# Designing a minibinder for a Pseudonocardiaceae PH domain-containing protein

The target is a PH domain-containing protein from Pseudonocardiaceae.

Target sequence: MADVIAPLLDTLPVPRRPEDRARVRQLAGLLVPGEPVRAVTTGRSGDQGEVLLAVTDRRVVGLTDDERVLTIPLSEVAYVATSGDSRAGGAVAVHGPTGTLRVADMPFRLAQEFAAAVRAGVLAVA

Starting binder: MLRVFGDEDDEGSTLTVAIPADEANDDEAIAEAERIRRLAEELGGTVRIRRSGGNFILVIVRFPRGLADQPDEFLEALRDRFDFDAREVVRQ

Structure prediction before any mutation:
Amino acid sequence: MADVIAPLLDTLPVPRRPEDRARVRQLAGLLVPGEPVRAVTTGRSGDQGEVLLAVTDRRVVGLTDDERVLTIPLSEVAYVATSGDSRAGGAVAVHGPTGTLRVADMPFRLAQEFAAAVRAGVLAVA
Amino acid sequence: MLRVFGDEDDEGSTLTVAIPADEANDDEAIAEAERIRRLAEELGGTVRIRRSGGNFILVIVRFPRGLADQPDEFLEALRDRFDFDAREVVRQ
């Protein structure tokens, strides 16, 4: 099975860690075969460490350093937020009634791009 | 249920409220958009309304930097229409 997440992550101007390869494979393994991935990003979440995020045609999925999986279906997303600026970097948050994915310490442009992909997905599934 | 998109930077905040709208509820969605516009303007926001994809009306509200509390007050006033606690999401 082709790994669709690793090529997208490779296009991002962010540092790579050795453990990222395993995390990318783990996240890709959670997807339904053929599930289109629209965007990925990575950053840090408070006390949860580094988080790998993806948005597909049906959900936002996050994988933490301690291998927790957090999923919010696009039909349940209530609030999508960005904050930051080009100097301080950026954050993105995706909120639903059953969970919140909040990830910071990424380039502000990447936060904006990821949020745009989530928002497009939210508007498409309604 | 309303969906909200929030963007905050060093020049202020933009909040977009996405109101579901189709042929069956279009008049109701337009009335909702007008209520939200009036609320935003009372709080000092400037408002632009547009349709997106035929399935949503977007109420786009801009709060300039000098209005530090008004974005939170706007979201709080709409909390009964959201599926989450607005104060929790704006504390980022």

Every structure and effect on binding described here is computed, not measured in a laboratory.

## Trial 1

Should we worry about F5L, E8K, D9N and L75E? The binder's F5 rests against target V80, R119, V122 and L123, while E8 pairs its backbone with target T82 and G84. D9 meets target F108, and L75 grazes target Y79.

Yes, predicted binding falls sharply, and the model cannot place the binder reliably. Leucine may fill the largely hydrophobic site less well than phenylalanine, though any of the replacements could contribute.

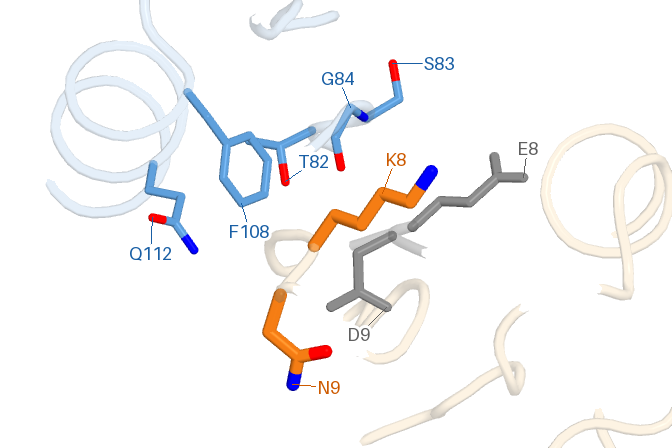
E8K and D9N near target T82, S83, G84 and F108, with old side chains gray, new ones orange and target residues blue. The close-ups each come from a single predicted structure, whose polar contacts are dashed; some don't hold up in repeat predictions, and the text doesn't count them.

## Trial 2

Can R3D, V4K and D10F improve affinity? R3 hydrogen-bonds to the backbone of target L74 and V77, V4 pairs with the target strand at A78 and V80, and D10 lies near the like-charged target D85.

No, predicted affinity drops steeply, with no dependable pose. Aspartate cannot donate arginine's hydrogen bonds, which may outweigh any relief from removing a charge at position 10.

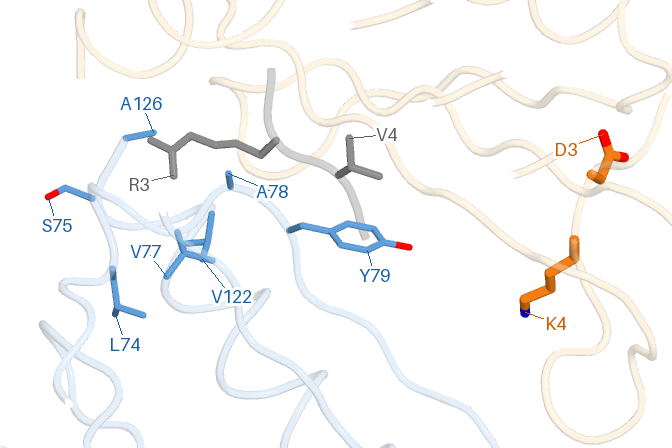
R3D and V4K, overlaid on the earlier pose, near target L74, V77, A78 and Y79.

## Trial 3

Do L2M, F56Y and L75E weaken or strengthen binding? L2 and L75 only brush target A78 and Y79 respectively, while F56 lies against target L123 and A126.

They weaken it in the prediction. Y56 keeps the old contacts and E75 hydrogen-bonds to target Y79, but the binder's V89 leaves target H95. Polar groups may suit these spots poorly, though the contacts give no clear explanation.

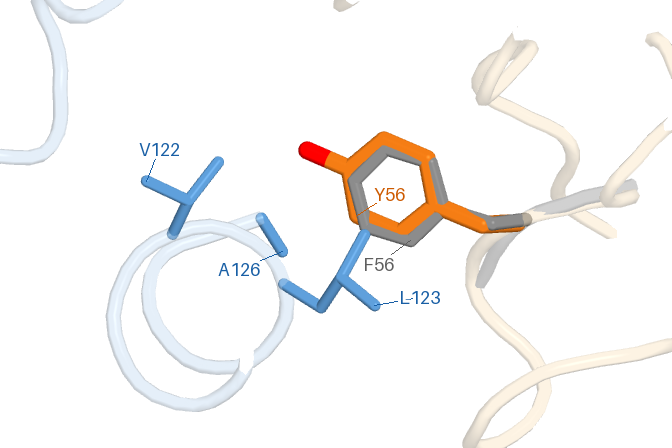
F56Y beside target V122, L123 and A126.

## Trial 4

Might E8H, V89P and V90N wreck binding? Besides pairing its backbone, E8 touches target S83. V89 sits against target Y79 and H95, and V90 has no lasting contact.

No, binding is predicted to improve, and this becomes the best design so far. H8 keeps the pairing and adds a hydrogen bond to target Y79, while N90 settles against target Y79 and A81. These gains plausibly outweigh P89's lighter touch and the lost bond between binder G6 and target R119.

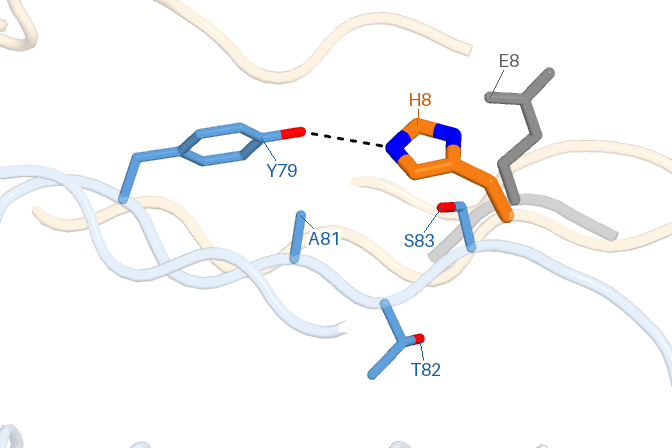
E8H beside target Y79, A81, T82 and S83.

## Trial 5

Would D7P, H8Q and N90I raise affinity? D7 hydrogen-bonds to target T82 and forms a salt bridge with target R119. H8 and N90 both engage target Y79.

No, computed affinity is much lower, and the binder shifts. The salt bridge and both Y79 contacts disappear, as does the pairing of binder G6 with target T82. Proline lacks a backbone NH and probably distorts the strand.

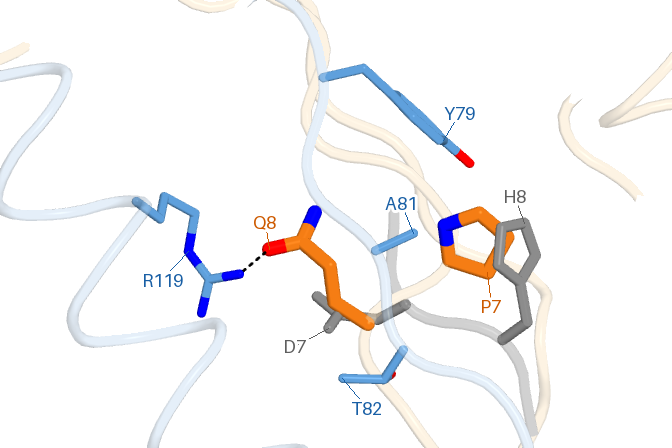
H8Q and D7P near target Y79, T82 and R119, with the old binder overlaid on the new pose.

## Trial 6

Which way do R3V, D9G, A86E and E88F move binding? R3 bonds to the target backbone, and D9 touches target F108. A86 skims target A78, Y79 and H95, and E88's backbone bonds to that histidine.

Predicted binding weakens greatly. V3 nestles against target V77, A78 and V122, but its side chain cannot hydrogen-bond. G9 loses target F108, and E86 and F88 make no stable contact, so the damage may be shared.

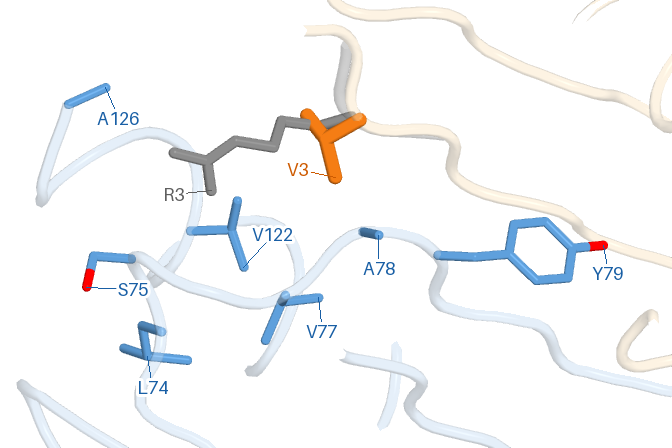
R3V near target L74, V77, A78 and V122.

## Trial 7

Are R3E, L75N and P89R cause for concern? R3 holds the backbone of target L74 and V77, L75 now leans on target Y79, and P89 grazes target Y79 and H95.

Yes, binding is expected to be far worse, and no convincing pose emerges. A negative side chain at position 3 would likely repel the carbonyl oxygens that arginine binds.

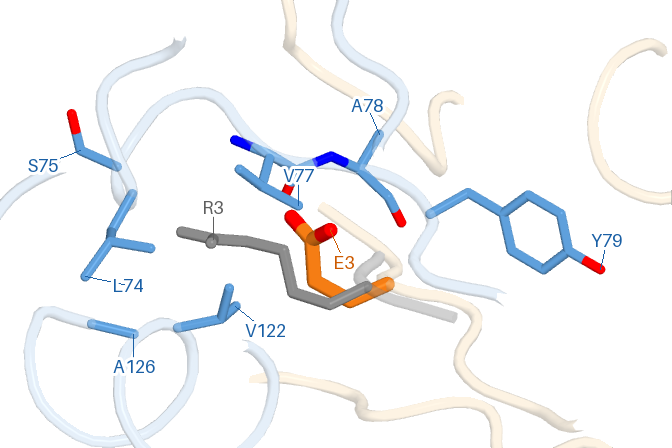
R3E, overlaid on the earlier pose, near target L74, V77 and V122.

## Trial 8

Is affinity any better with L2R, R3K and A86V? L2 and A86 lightly touch target A78, and R3 supplements its hydrogen bonds by lying against target V122.

No, modelled affinity drops. K3 bonds to the backbone of target S75 and V77, and V86 reaches target Y79, but binder H8, L75 and F84 all lose that tyrosine. Lysine may partly substitute for arginine, with the cost arising around Y79.

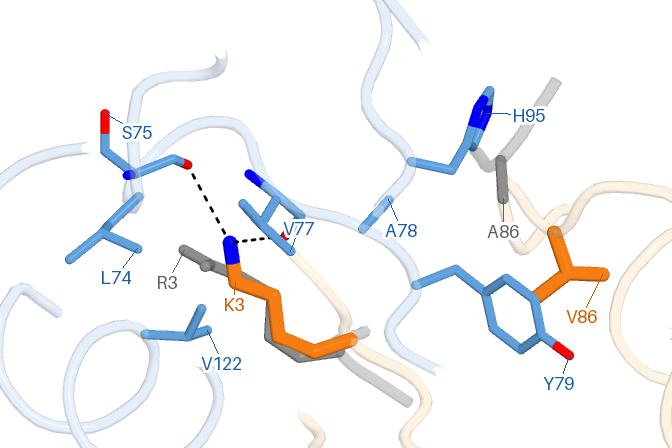
R3K and A86V near target S75, V77, Y79 and V122.

## Trial 9

Do F84M, R87A and E88F loosen or tighten binding? F84 covers target A78 and Y79, R87 brushes target G96 and P97, and E88 bonds through its backbone to target H95.

They are predicted to loosen it. F88 finds target Y79, but the H95 bond goes, and M84 and A87 hold nothing steadily. Flexible methionine may be a poor stand-in for a flat ring here.

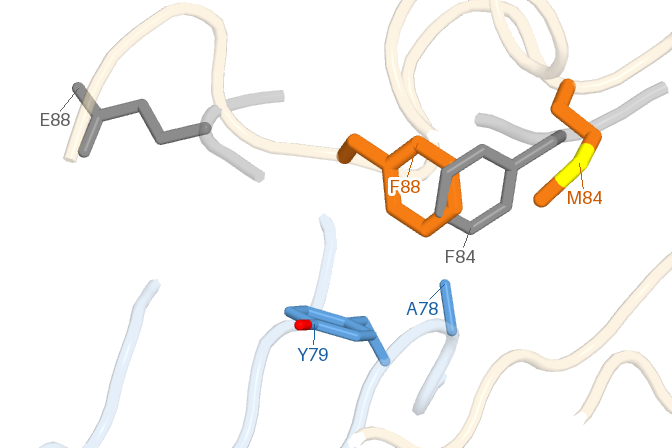
E88F and F84M near target A78 and Y79, with the old binder overlaid on the new pose.

## Trial 10

Could D9E, A18R and R87K do harm? D9 rests on target F108, A18 just reaches target L123, and R87 skims target G96 and P97.

Yes, predicted binding suffers badly, and the binder's placement becomes uncertain. A bulky, charged arginine may fit poorly beside the target's leucine, or position 9 may need its shorter side chain.

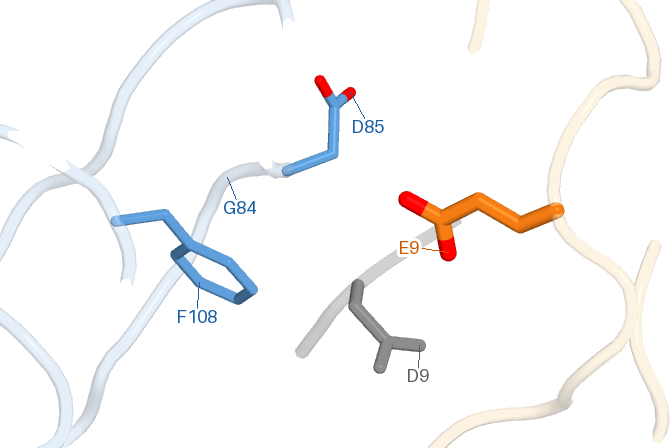
D9E, overlaid on the earlier pose, near target G84, D85 and F108.

## Trial 11

Will F5L, D9Y and D10E increase affinity? F5 occupies the site around target V80 and L123, D9 meets target F108, and D10 presses against target D85.

No, computed affinity plunges, without a trustworthy pose. As in trial 1, positions 5 and 9 change together, so their effects cannot be separated. Glutamate at position 10 also retains the negative charge.

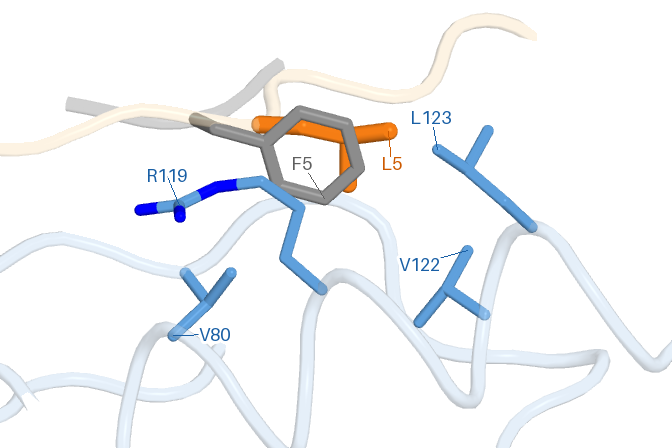
F5L near target V80, R119, V122 and L123.

## Trial 12

Is binding weaker or stronger with R3F, V4L, F84N and D85Q? R3 and V4 hydrogen-bond to the target backbone, V4 and F84 touch target Y79, and binder D85 grazes target A78 and P97.

It is much weaker in the model. L4 preserves valine's contacts, but F3 merely lies against target V122 and A126, and N84 and Q85 make no lasting contact. Losing arginine's bonds and the ring at position 84 is the likeliest cause.

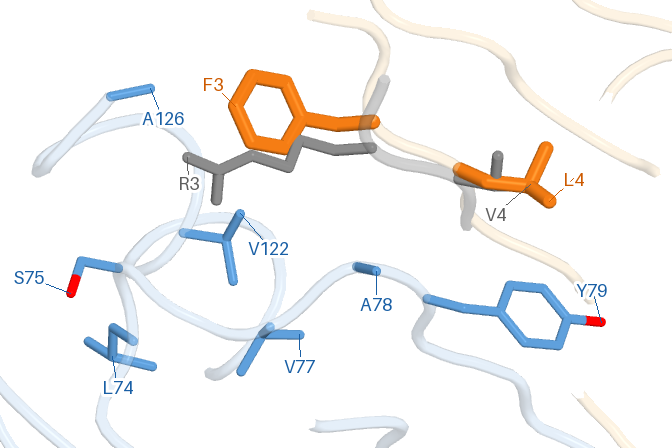
R3F and V4L near target V77, A78, Y79, V122 and A126.

## Trial 13

Do R3M, H8D and N90H put binding at risk? R3 grips the target backbone, H8 hydrogen-bonds to target Y79, and N90 touches target Y79 and A81.

Yes, the predicted loss is large, and no reliable pose remains. Methionine offers length without a hydrogen-bond donor, and aspartate may be too short to reach the tyrosine.

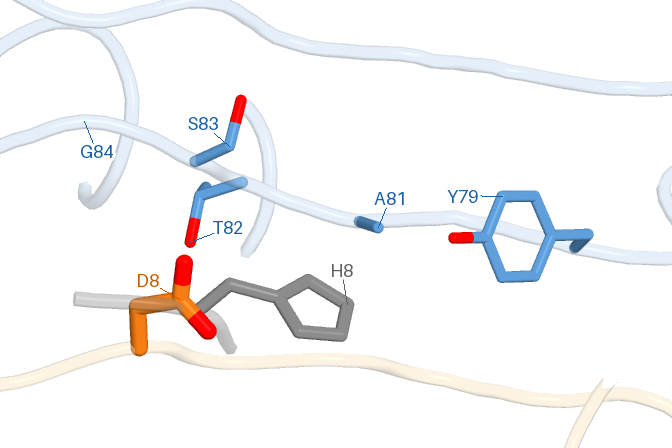
H8D near target Y79, T82, S83 and G84.

## Trial 14

Does affinity benefit from L75F, F84M and E88T? L75 and F84 both lean on target Y79, and E88's backbone bonds to target H95.

No, expected affinity declines. F75 and T88 touch the tyrosine, and binder R87 takes over the H95 bond. However, H8 loses its bond to target Y79 and M84 again disengages, suggesting that phenylalanine suits position 84 better.

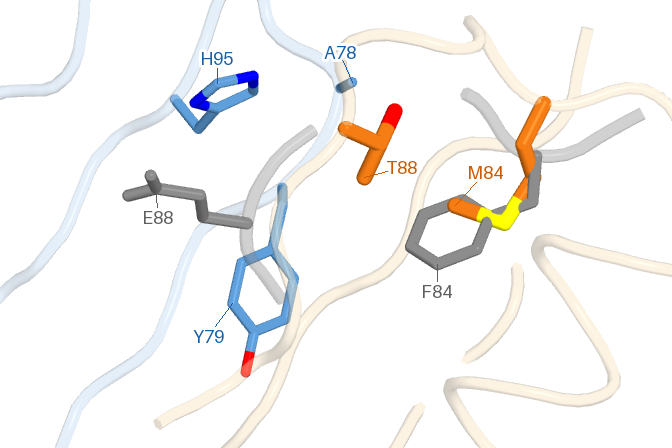
E88T and F84M near target A78, Y79 and H95, with the old binder overlaid on the new pose.

## Trial 15

Do N55R, L58F, A86P and R87K weaken or strengthen binding? N55 and L58 have no consistent target contact. A86 skims target A78, Y79 and H95, and R87 skims target G96 and P97.

They strengthen predicted binding, giving a new best design so far. R55 hydrogen-bonds to the backbone of target L123 and A126, and F58 meets target L123. P86 settles on target A78, while K87 pairs its backbone with target G96 and touches P97 and G99. Binder G6 also regains target R119.

Arginine may suit the free carbonyls at the end of the target's helix, and proline may steady the binder's loop. No single replacement can be credited, since R87K also appears in trial 10.

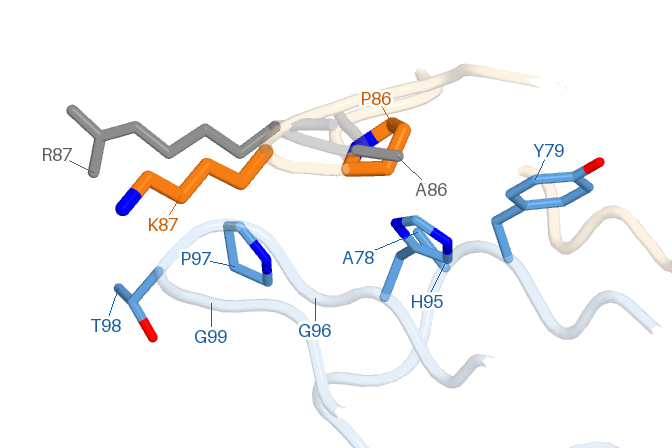
R87K and A86P near target A78, G96, P97 and G99.

## Trial 16

Should F5Y, R55E and F58Y make us uneasy? F5 and F58 both contact target L123, and R55 bonds to the backbone of target L123 and A126.

Yes, modelled binding deteriorates severely, leaving the pose unresolved. The new hydroxyls may be costly to bury, and glutamate cannot donate arginine's hydrogen bonds.

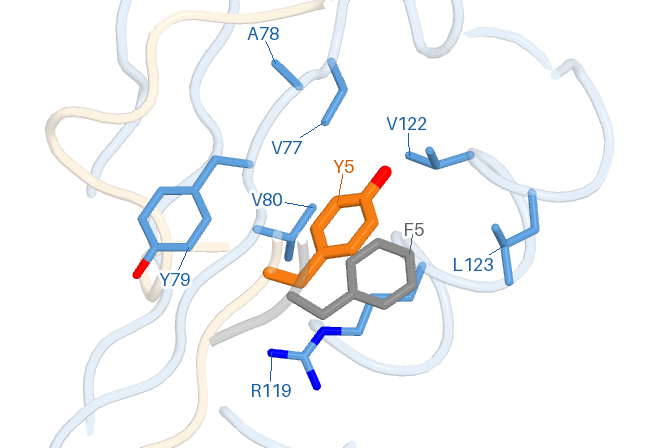
F5Y, overlaid on the earlier pose, near target V80, R119 and L123.

## Trial 17

Can V4W, F5E, K87S and R91F lift affinity? V4 lies against target Y79, F5 against target V80, R119 and L123, and K87 against target P97 and G99. R91 only brushes target Y79.

No, predicted affinity falls a long way, with no credible pose. Glutamate probably brings charge into a mostly hydrophobic site, and tryptophan may crowd the paired strands.

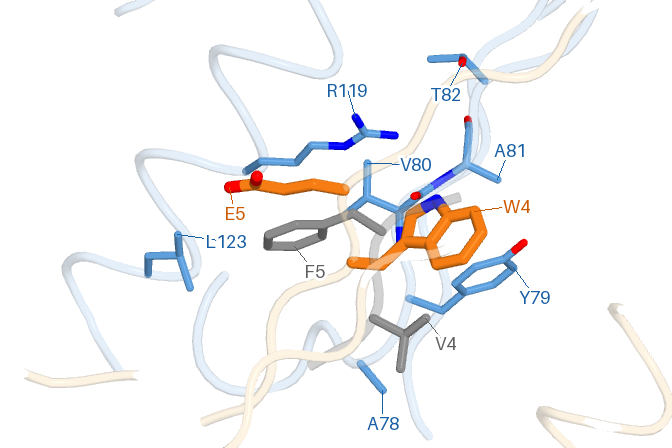
F5E and V4W, overlaid on the earlier pose, near target Y79, V80, R119 and L123.

## What this target wants

The best design overall comes from trial 15 and carries E8H, V89P, V90N, N55R, L58F, A86P and R87K. It is predicted to bind far better than the start, with a confidently modelled interface.

Final binder: MLRVFGDHDDEGSTLTVAIPADEANDDEAIAEAERIRRLAEELGGTVRIRRSGGRFIFVIVRFPRGLADQPDEFLEALRDRFDFDPKEPNRQ

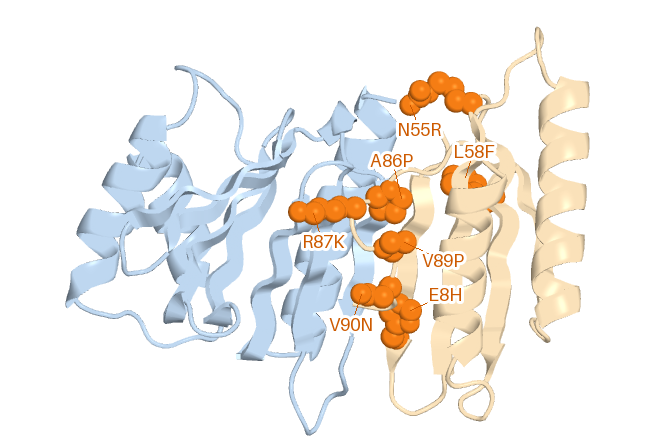
The final complex, with the target pale blue, the binder pale orange and side chains that differ from the start as orange spheres.

The predictions favor a binder strand whose V4, G6 and H8 pair with the target backbone from A78 to G84. Along it, they favor arginine at position 3 for backbone hydrogen bonds, phenylalanine at 5 for the hydrophobic site, and aspartate at 7 and 9 for target R119 and F108 respectively.

Around target Y79, they favor histidine at binder position 8 and nonpolar side chains at 4, 75 and 84. At target L123, they favor phenylalanines at 56 and 58, with arginine at 55 bonding to the backbone. Binder P86, K87 and E88 extend the interface across target A78 and the H95 to G99 region.

The predictions disfavor acidic or nonpolar residues at position 3, proline within the pairing strand, and the loss of phenylalanine at 5 or 84. Because every trial combines replacements, each of these preferences remains an inference.